# A three-helix minibinder for a Rosaceae receptor domain

## How the starting design sits

We begin with a 72-residue minibinder whose three helices all touch its target, a receptor ligand binding region domain-containing protein from Rosaceae.

Target sequence: MAAAAAAVENTKIPVNVGVVVDLDAPSGKTYLSCIKMALQDFYASHAHFNTRLVLHTRNSNQTVVGAAAAALDLIKNVEVQAILGPETSMQASFVVNLGDEAHVPIVSFSASVPL

Starting design: SEITEEEIEERIDEFFKLFEKYAKKAGNKEVEKIVKNLHKSAKKVLKELYKKAKDGDKDALVKFKALDAIFL

Structure prediction before any mutation:
């Protein structure tokens, strides 16, 4: 029962990954639902993987400052190994700078932002 | 366990096929665009980190290993 569920979690290595997205927008909520379902299916077909992604989501509040604050919290307090997002090029340029200082890879929703 | 850059890329593509499937089922065009952009970014970041790490960039090596750990 509860012990069996805990044993499954204890045999896998959690990989903390941050998500910075606009949670006040319907697209942000839909994005999170889709990524969770995709992760469930991905691991269902790869049960042998030793690791499991653990998502930690923060709201960008549609601002550069909001995205930067979210990223800093994820880097400093959660100690994520990577960050997905943020959505805009201006938000992403600030978050990439934080990732560079902290040695955390940033995978933004904007393909135009340099590493 | 070490996997190749090609294997990591294949697993990224496999994951994003699932992600795009759910974005299409949701019928949200903005989410579909976000997922496509994230897919392109993930592959670009992987390739750039791999190249830099092979050239001796220690920061890139740390970041590449963080991405690699996802698929072990």
């Amino acid at each position: 029962m509860a012990a069996a569920a805990a044993a499954v979690e204890n045999t896998k290595i959690p990989v903390n990954v941050g998500v910075v997205v606009d949670l006040d927008a319907p697209s942000g909520k839909t994005y999170l639902s889709c990524i969770k379902m995709a992760l469930q299916d991905f691991y269902a077909s790869h049960a042998h993987f030793n690791t499991r992604l653990v998502l930690h989501t923060r709201n960008s509040n549609q601002t550069v400052v909001g995205a930067a604050a979210a990223a800093l919290d994820l880097i400093k307090n959660v100690e994520v190994q990577a960050i997905l997002g943020p959505e805009t090029s201006m938000q992403a340029s600030f978050v990439v700078n934080l990732g560079d200082e902290a040695h955390v890879p940033i995978v933004s929703f904007s393909a135009s932002v340099p590493l | 366990s070490e996997i190749t850059e090609e294997e990591i890329e294949e697993r990224i593509d496999e994951f994003f096929k699932l992600f795009e499937k759910y974005a299409k089922k949701a019928g949200n065009k903005e989410v579909e665009k976000i997922v496509k952009n994230l897919h392109k970014s993930a592959k670009k970041v992987l390739k750039e980190l791999y190249k830099k790490a092979k050239d001796g960039d220690k920061d890139a090596l740390v970041k590449f290993k963080a991405l690699d750990a996802i698929f072990l």

Every structure here is a model, and every binding outcome is predicted from those models rather than measured.

The binder's first helix lies along the target helix running from Tyr31 to Phe42. Its second reaches across to the target's Val107, Phe109 and Leu115. Its third passes the target's His103 and Pro105, and the tail hydrogen-bonds to the target backbone at Asn50 and Thr51. We compare each variant with the working design, the best one so far.

## Along the target helix

L18Q + F71L is predicted to be severely damaging, and we keep the starting design. Binder Leu18 originally rests against the target's Ala38, Asp41 and Phe42, while binder Phe71 also meets Phe42. The variant has no reliable pose, so we cannot read its contacts. A polar glutamine and a smaller leucine plausibly cover that aromatic ring poorly, though we cannot divide the blame.

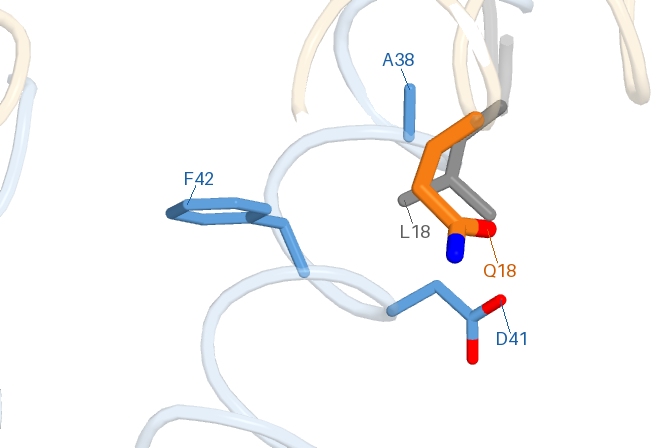
L18Q beside target Ala38, Asp41 and Phe42, with the old side chain gray, the new one orange and target residues blue. Dashes in these pictures mark polar contacts in a single prediction; the text follows the consensus of the predictions, so the two can differ.

K21L + E30L comes out about level by the score and is not kept. Leucine at binder position 21 gives up the salt bridge to target Asp41, while leucine at 30 touches target Ser27 as glutamate did. Neither charge seems essential.

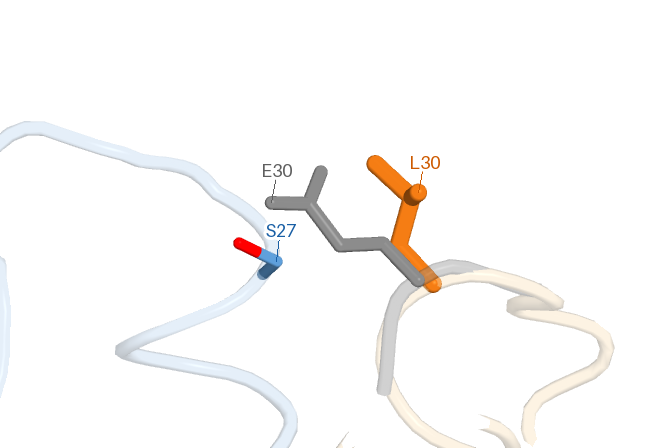
E30L next to target Ser27.

F19A + S41M is predicted to be tolerated, without displacing the working design. The ring of binder Phe19 lies against the target's Tyr31, Cys34, Ile35 and Ala38, a patch that alanine only grazes. Binder Met41 trades serine's hydrogen bond to the target Ser108 backbone for contact with Val107. That may offset the missing ring, or the ring may matter less than it appears to.

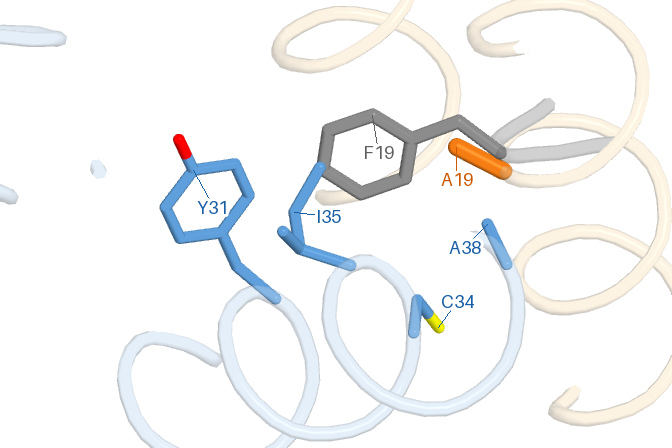
F19A facing target Tyr31, Cys34, Ile35 and Ala38.

## The tail and the central face

A69L + L72Q is predicted to stabilize the complex and becomes the working design. Binder Leu69 keeps the backbone hydrogen bond to target Thr51 and extends to Val15 and Gln81. Binder Gln72 preserves the backbone pairing with target Asn50, and binder Arg11 gains contact with target Phe42. Leucine filling space that alanine leaves empty is an appealing explanation, but neither swap is tested alone.

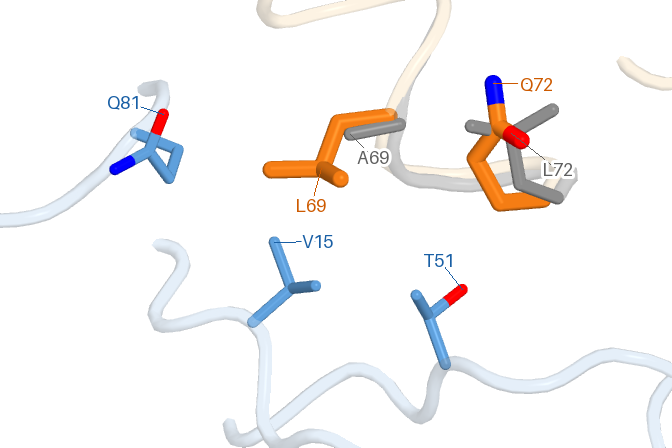
A69L and L72Q with target Val15, Thr51 and Gln81.

By the score, L38V + V62N is inferior, so we set it aside. Binder Leu38 spans the target's Tyr31, Val107 and Phe109, whereas the shorter valine reaches only Phe109. Binder Asn62 loses valine's contact with target His103, and the third helix slips off target Pro105. Thinner nonpolar packing probably outweighs new contacts with target Ala111 and Leu115.

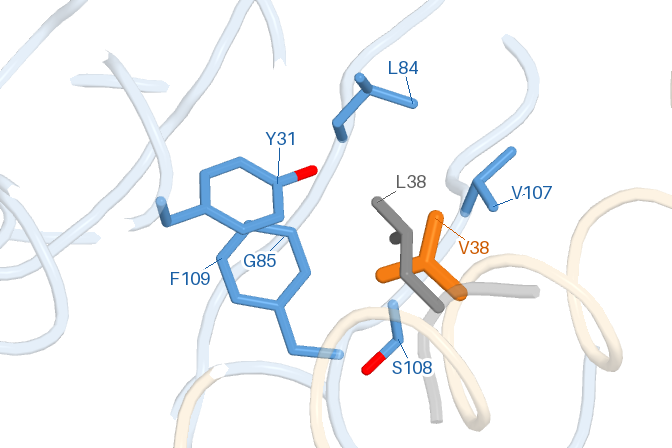
L38V among target Tyr31, Leu84, Gly85, Val107, Ser108 and Phe109.

Y22H + E48K leaves predicted stability essentially unchanged, and the working design stands. Like tyrosine, binder His22 lies against the target's Cys34, Met37 and Ala38 and hydrogen-bonds to Asp41, although the neighboring salt bridge from binder Lys21 disappears. Binder Lys48 touches target Leu115 despite the reversed charge, which suggests that the side chain's carbon stem supplies this contact.

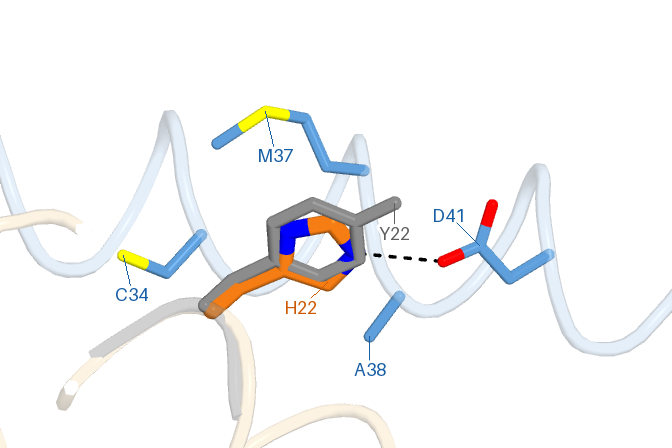
Y22H against target Cys34, Met37, Ala38 and Asp41.

## The third helix and the opposite rim

K63Q + L67G is predicted to destabilize the complex and is dropped. At binder position 63, glutamine loses lysine's salt bridge to target Asp100 and its contact with Val104, while adding a hydrogen bond to the His103 backbone. Binder Gly67 has no side chain to replace leucine against target Pro105, and glycine also tends to loosen helices. This pair alone cannot tell us which loss matters.

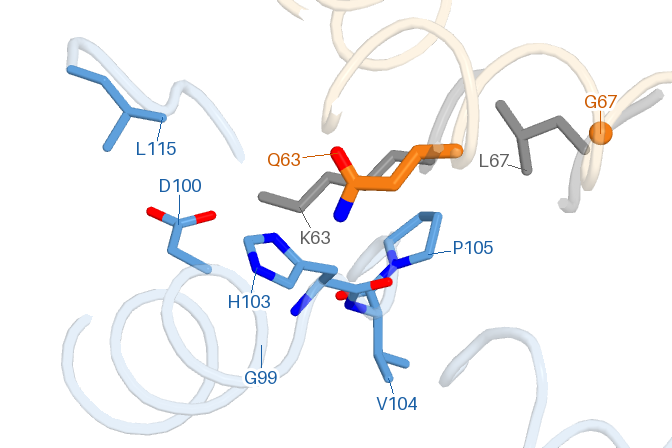
K63Q and L67G near target Gly99, Asp100, His103, Val104, Pro105 and Leu115.

With A23L + E30P, the prediction is damaging, and we retain neither swap. Binder Leu23 meets target Cys34 more fully than alanine does, but binder Pro30 leaves target Ser27, and binder Phe19 loses target Ala38. Proline may distort the second helix, or the larger leucine may crowd its neighbors.

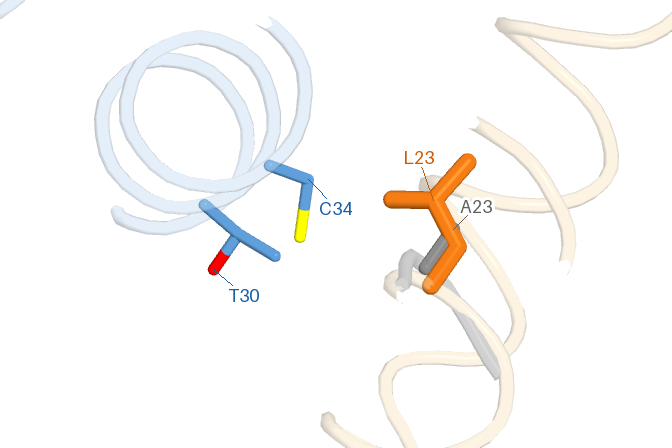
A23L beside target Thr30 and Cys34.

Y22N + D59Q is far inferior by the score and is discarded. Binder Asn22 still touches the target's Cys34 and Met37, even bonding to the Cys34 backbone, but loses Ala38 and Asp41. Binder Gln59 stays against target His103 without aspartate's hydrogen bond. Binder Lys21 also loses its salt bridge, and binder Leu69 its bond to target Thr51. Since histidine is tolerated at 22, losing a ring that reaches target Asp41 is a plausible cause, though the other swap may contribute.

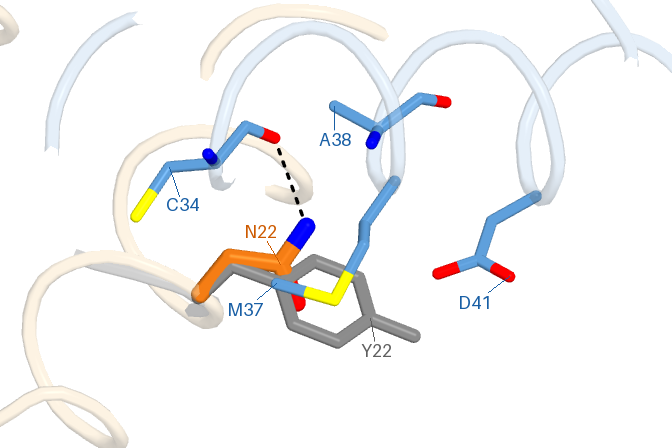
Y22N with target Cys34, Met37, Ala38 and Asp41.

## From the tail to the target's loops

We pass over I70T + Q72N, which is predicted to destabilize the complex. Binder Thr70 keeps isoleucine's contacts with the target's Thr51 and Leu53, but offers less nonpolar surface. Binder Asn72 only brushes the target's Phe49 and Asn50, and its backbone pairing is gone. A less secure tail could explain the result, and shows how a side-chain swap can disturb a backbone bond.

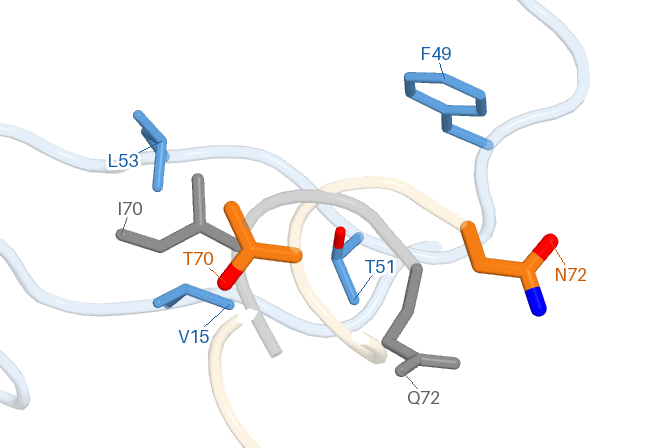
I70T and Q72N near target Val15, Phe49, Thr51 and Leu53.

L49A + D59E is neither superior nor inferior by the score, so nothing carries forward. Binder Leu49 only skims target Pro105, leaving little for alanine to lose. Binder Glu59 touches target His103 without the hydrogen bond, but no longer puts a negative charge close to target Asp100. Those effects may cancel, as may the small packing shifts elsewhere.

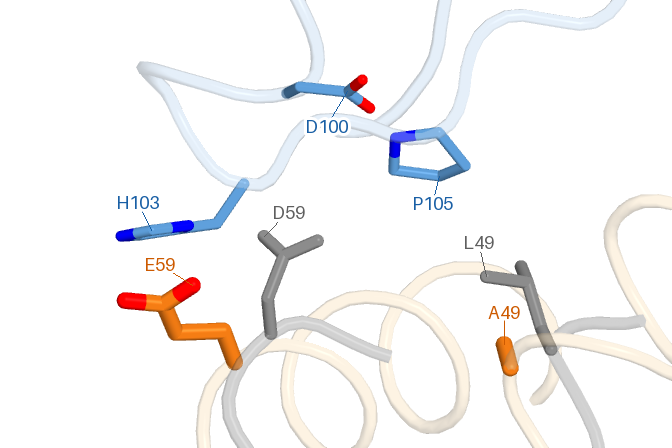
L49A and D59E with target Asp100, His103 and Pro105.

R11H + S41Y is predicted to be tolerated but brings no advantage, and we leave it. Binder His11 meets the target's Phe42 and Phe49 as arginine does. Binder Tyr41 exchanges the bond to target Ser108 for contact with Ala111 and hydrogen bonds to the Val113 and Leu115 backbone. Meanwhile, binder Phe15 loses target Ile35 and Phe42, so gains at the edge may be paid for along the first helix.

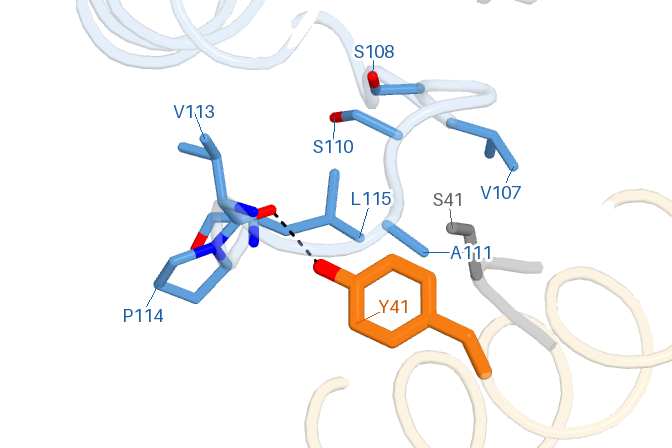
S41Y alongside target Val107, Ser108, Ser110, Ala111, Val113, Pro114 and Leu115.

E30D + L67N is predicted to be damaging and goes no further. The shorter binder Asp30 hardly reaches target Ser27. Binder Asn67 loses target Pro105, as does binder Ala66, and binder Leu69 leaves the target's Val15 and Gln81. Both replacements of Leu67 accompany poorer predictions, suggesting that its packing helps seat the third helix, though each comes with another swap.

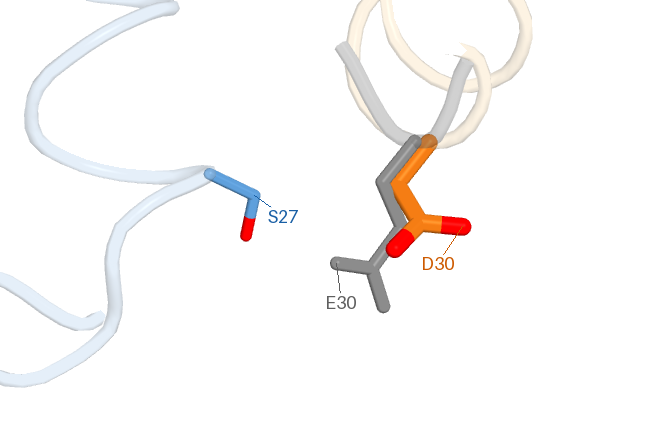
E30D next to target Ser27.

## Around the target's Tyr31 and His103

I34M + D59S is superior by the score, and both swaps enter the working design. Binder Met34 keeps isoleucine's contacts with the target's Tyr31 and Phe109, and its longer, flexible chain also reaches Glu87. Binder Ser59 keeps the hydrogen bond to target His103 while removing the negative charge near Asp100, a combination that neither glutamine nor glutamate achieves. Better reach, relieved repulsion or both could account for the gain.

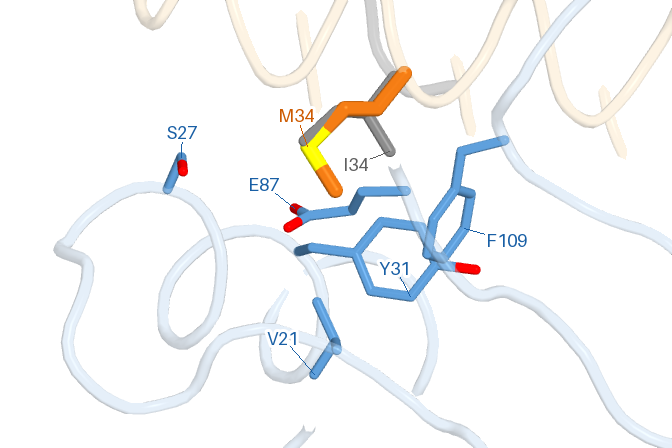
I34M among target Val21, Ser27, Tyr31, Glu87 and Phe109.

I3V + V31A makes little difference to predicted stability and is not adopted. Binder position 3 has no lasting target contact in either form. Binder Ala31 keeps the target's Ser27 and Thr30 but loses Tyr31. Binder Asn28 and Met34 gain contacts along this same rim, perhaps compensating.

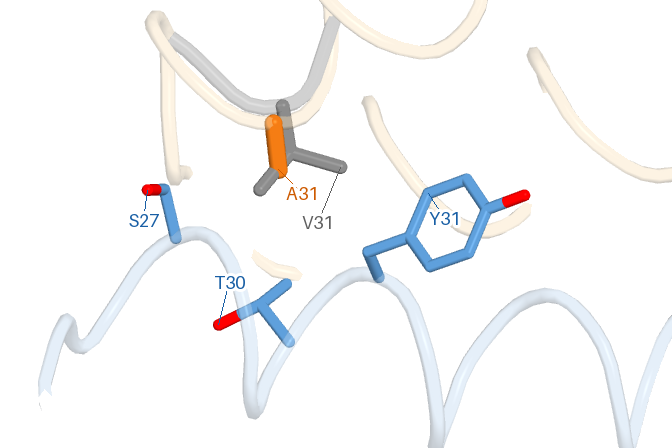
V31A facing target Ser27, Thr30 and Tyr31.

L38I + K63Q is predicted to be tolerated, leaving the working design as it is. Binder Ile38 retains the target's Val107, Ser108 and Phe109 and exchanges Tyr31 for Leu84, covering more than valine did. Binder Gln63 still lies against the target's His103, Val104 and Pro105 without the Asp100 salt bridge. That bridge looks dispensable here, pointing toward L67G as the earlier problem, although the surrounding sequence now differs.

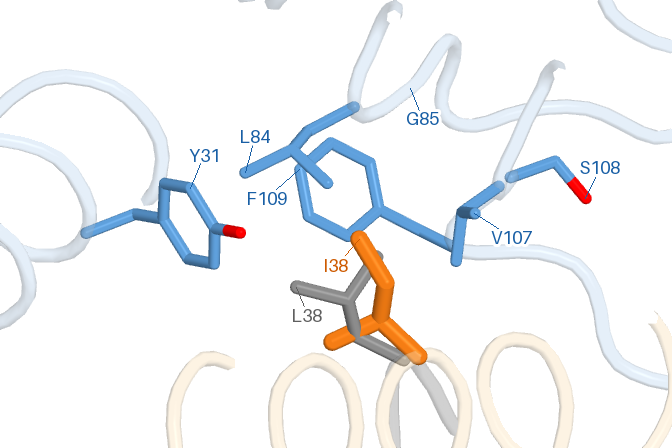
L38I among target Tyr31, Leu84, Gly85, Val107, Ser108 and Phe109.

## What this target wants

The best design carries I34M + D59S + A69L + L72Q. It is far superior to the start by the score, and its interface is modeled with confidence.

Final design: SEITEEEIEERIDEFFKLFEKYAKKAGNKEVEKMVKNLHKSAKKVLKELYKKAKDGDKSALVKFKALDLIFQ

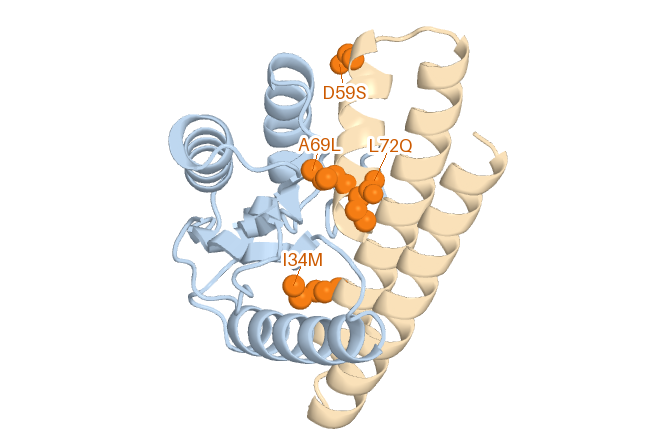
The whole final complex, with the target pale blue, the binder pale orange and side chains that differ from the start as orange spheres.

The predictions favor nonpolar cover over the target's Ala38 and Phe42, supplied by binder Phe15, Leu18 and Phe71. Binder position 22 suits a ring that can hydrogen-bond to target Asp41, either tyrosine or histidine. Around the target's Tyr31 and Phe109, they favor methionine at binder position 34 and leucine or isoleucine at 38.

On the third helix, they favor a small, neutral hydrogen-bonding residue at binder position 59, leucine at 67 against target Pro105, and leucine at 69 against target Val15 and Gln81. Nonpolar side chains at binder positions 62 and 70 also fit, as does Gln72 with its backbone paired to target Asn50. The binder's salt bridges from 21 and 63 appear optional.

Because the swaps come in pairs, the warnings remain inferences. The predictions argue against stripping the cover from target Phe42, putting asparagine at binder position 22, shrinking 38 to valine, placing glycine or asparagine at 67, introducing proline at 30, and loosening the tail's backbone pairing.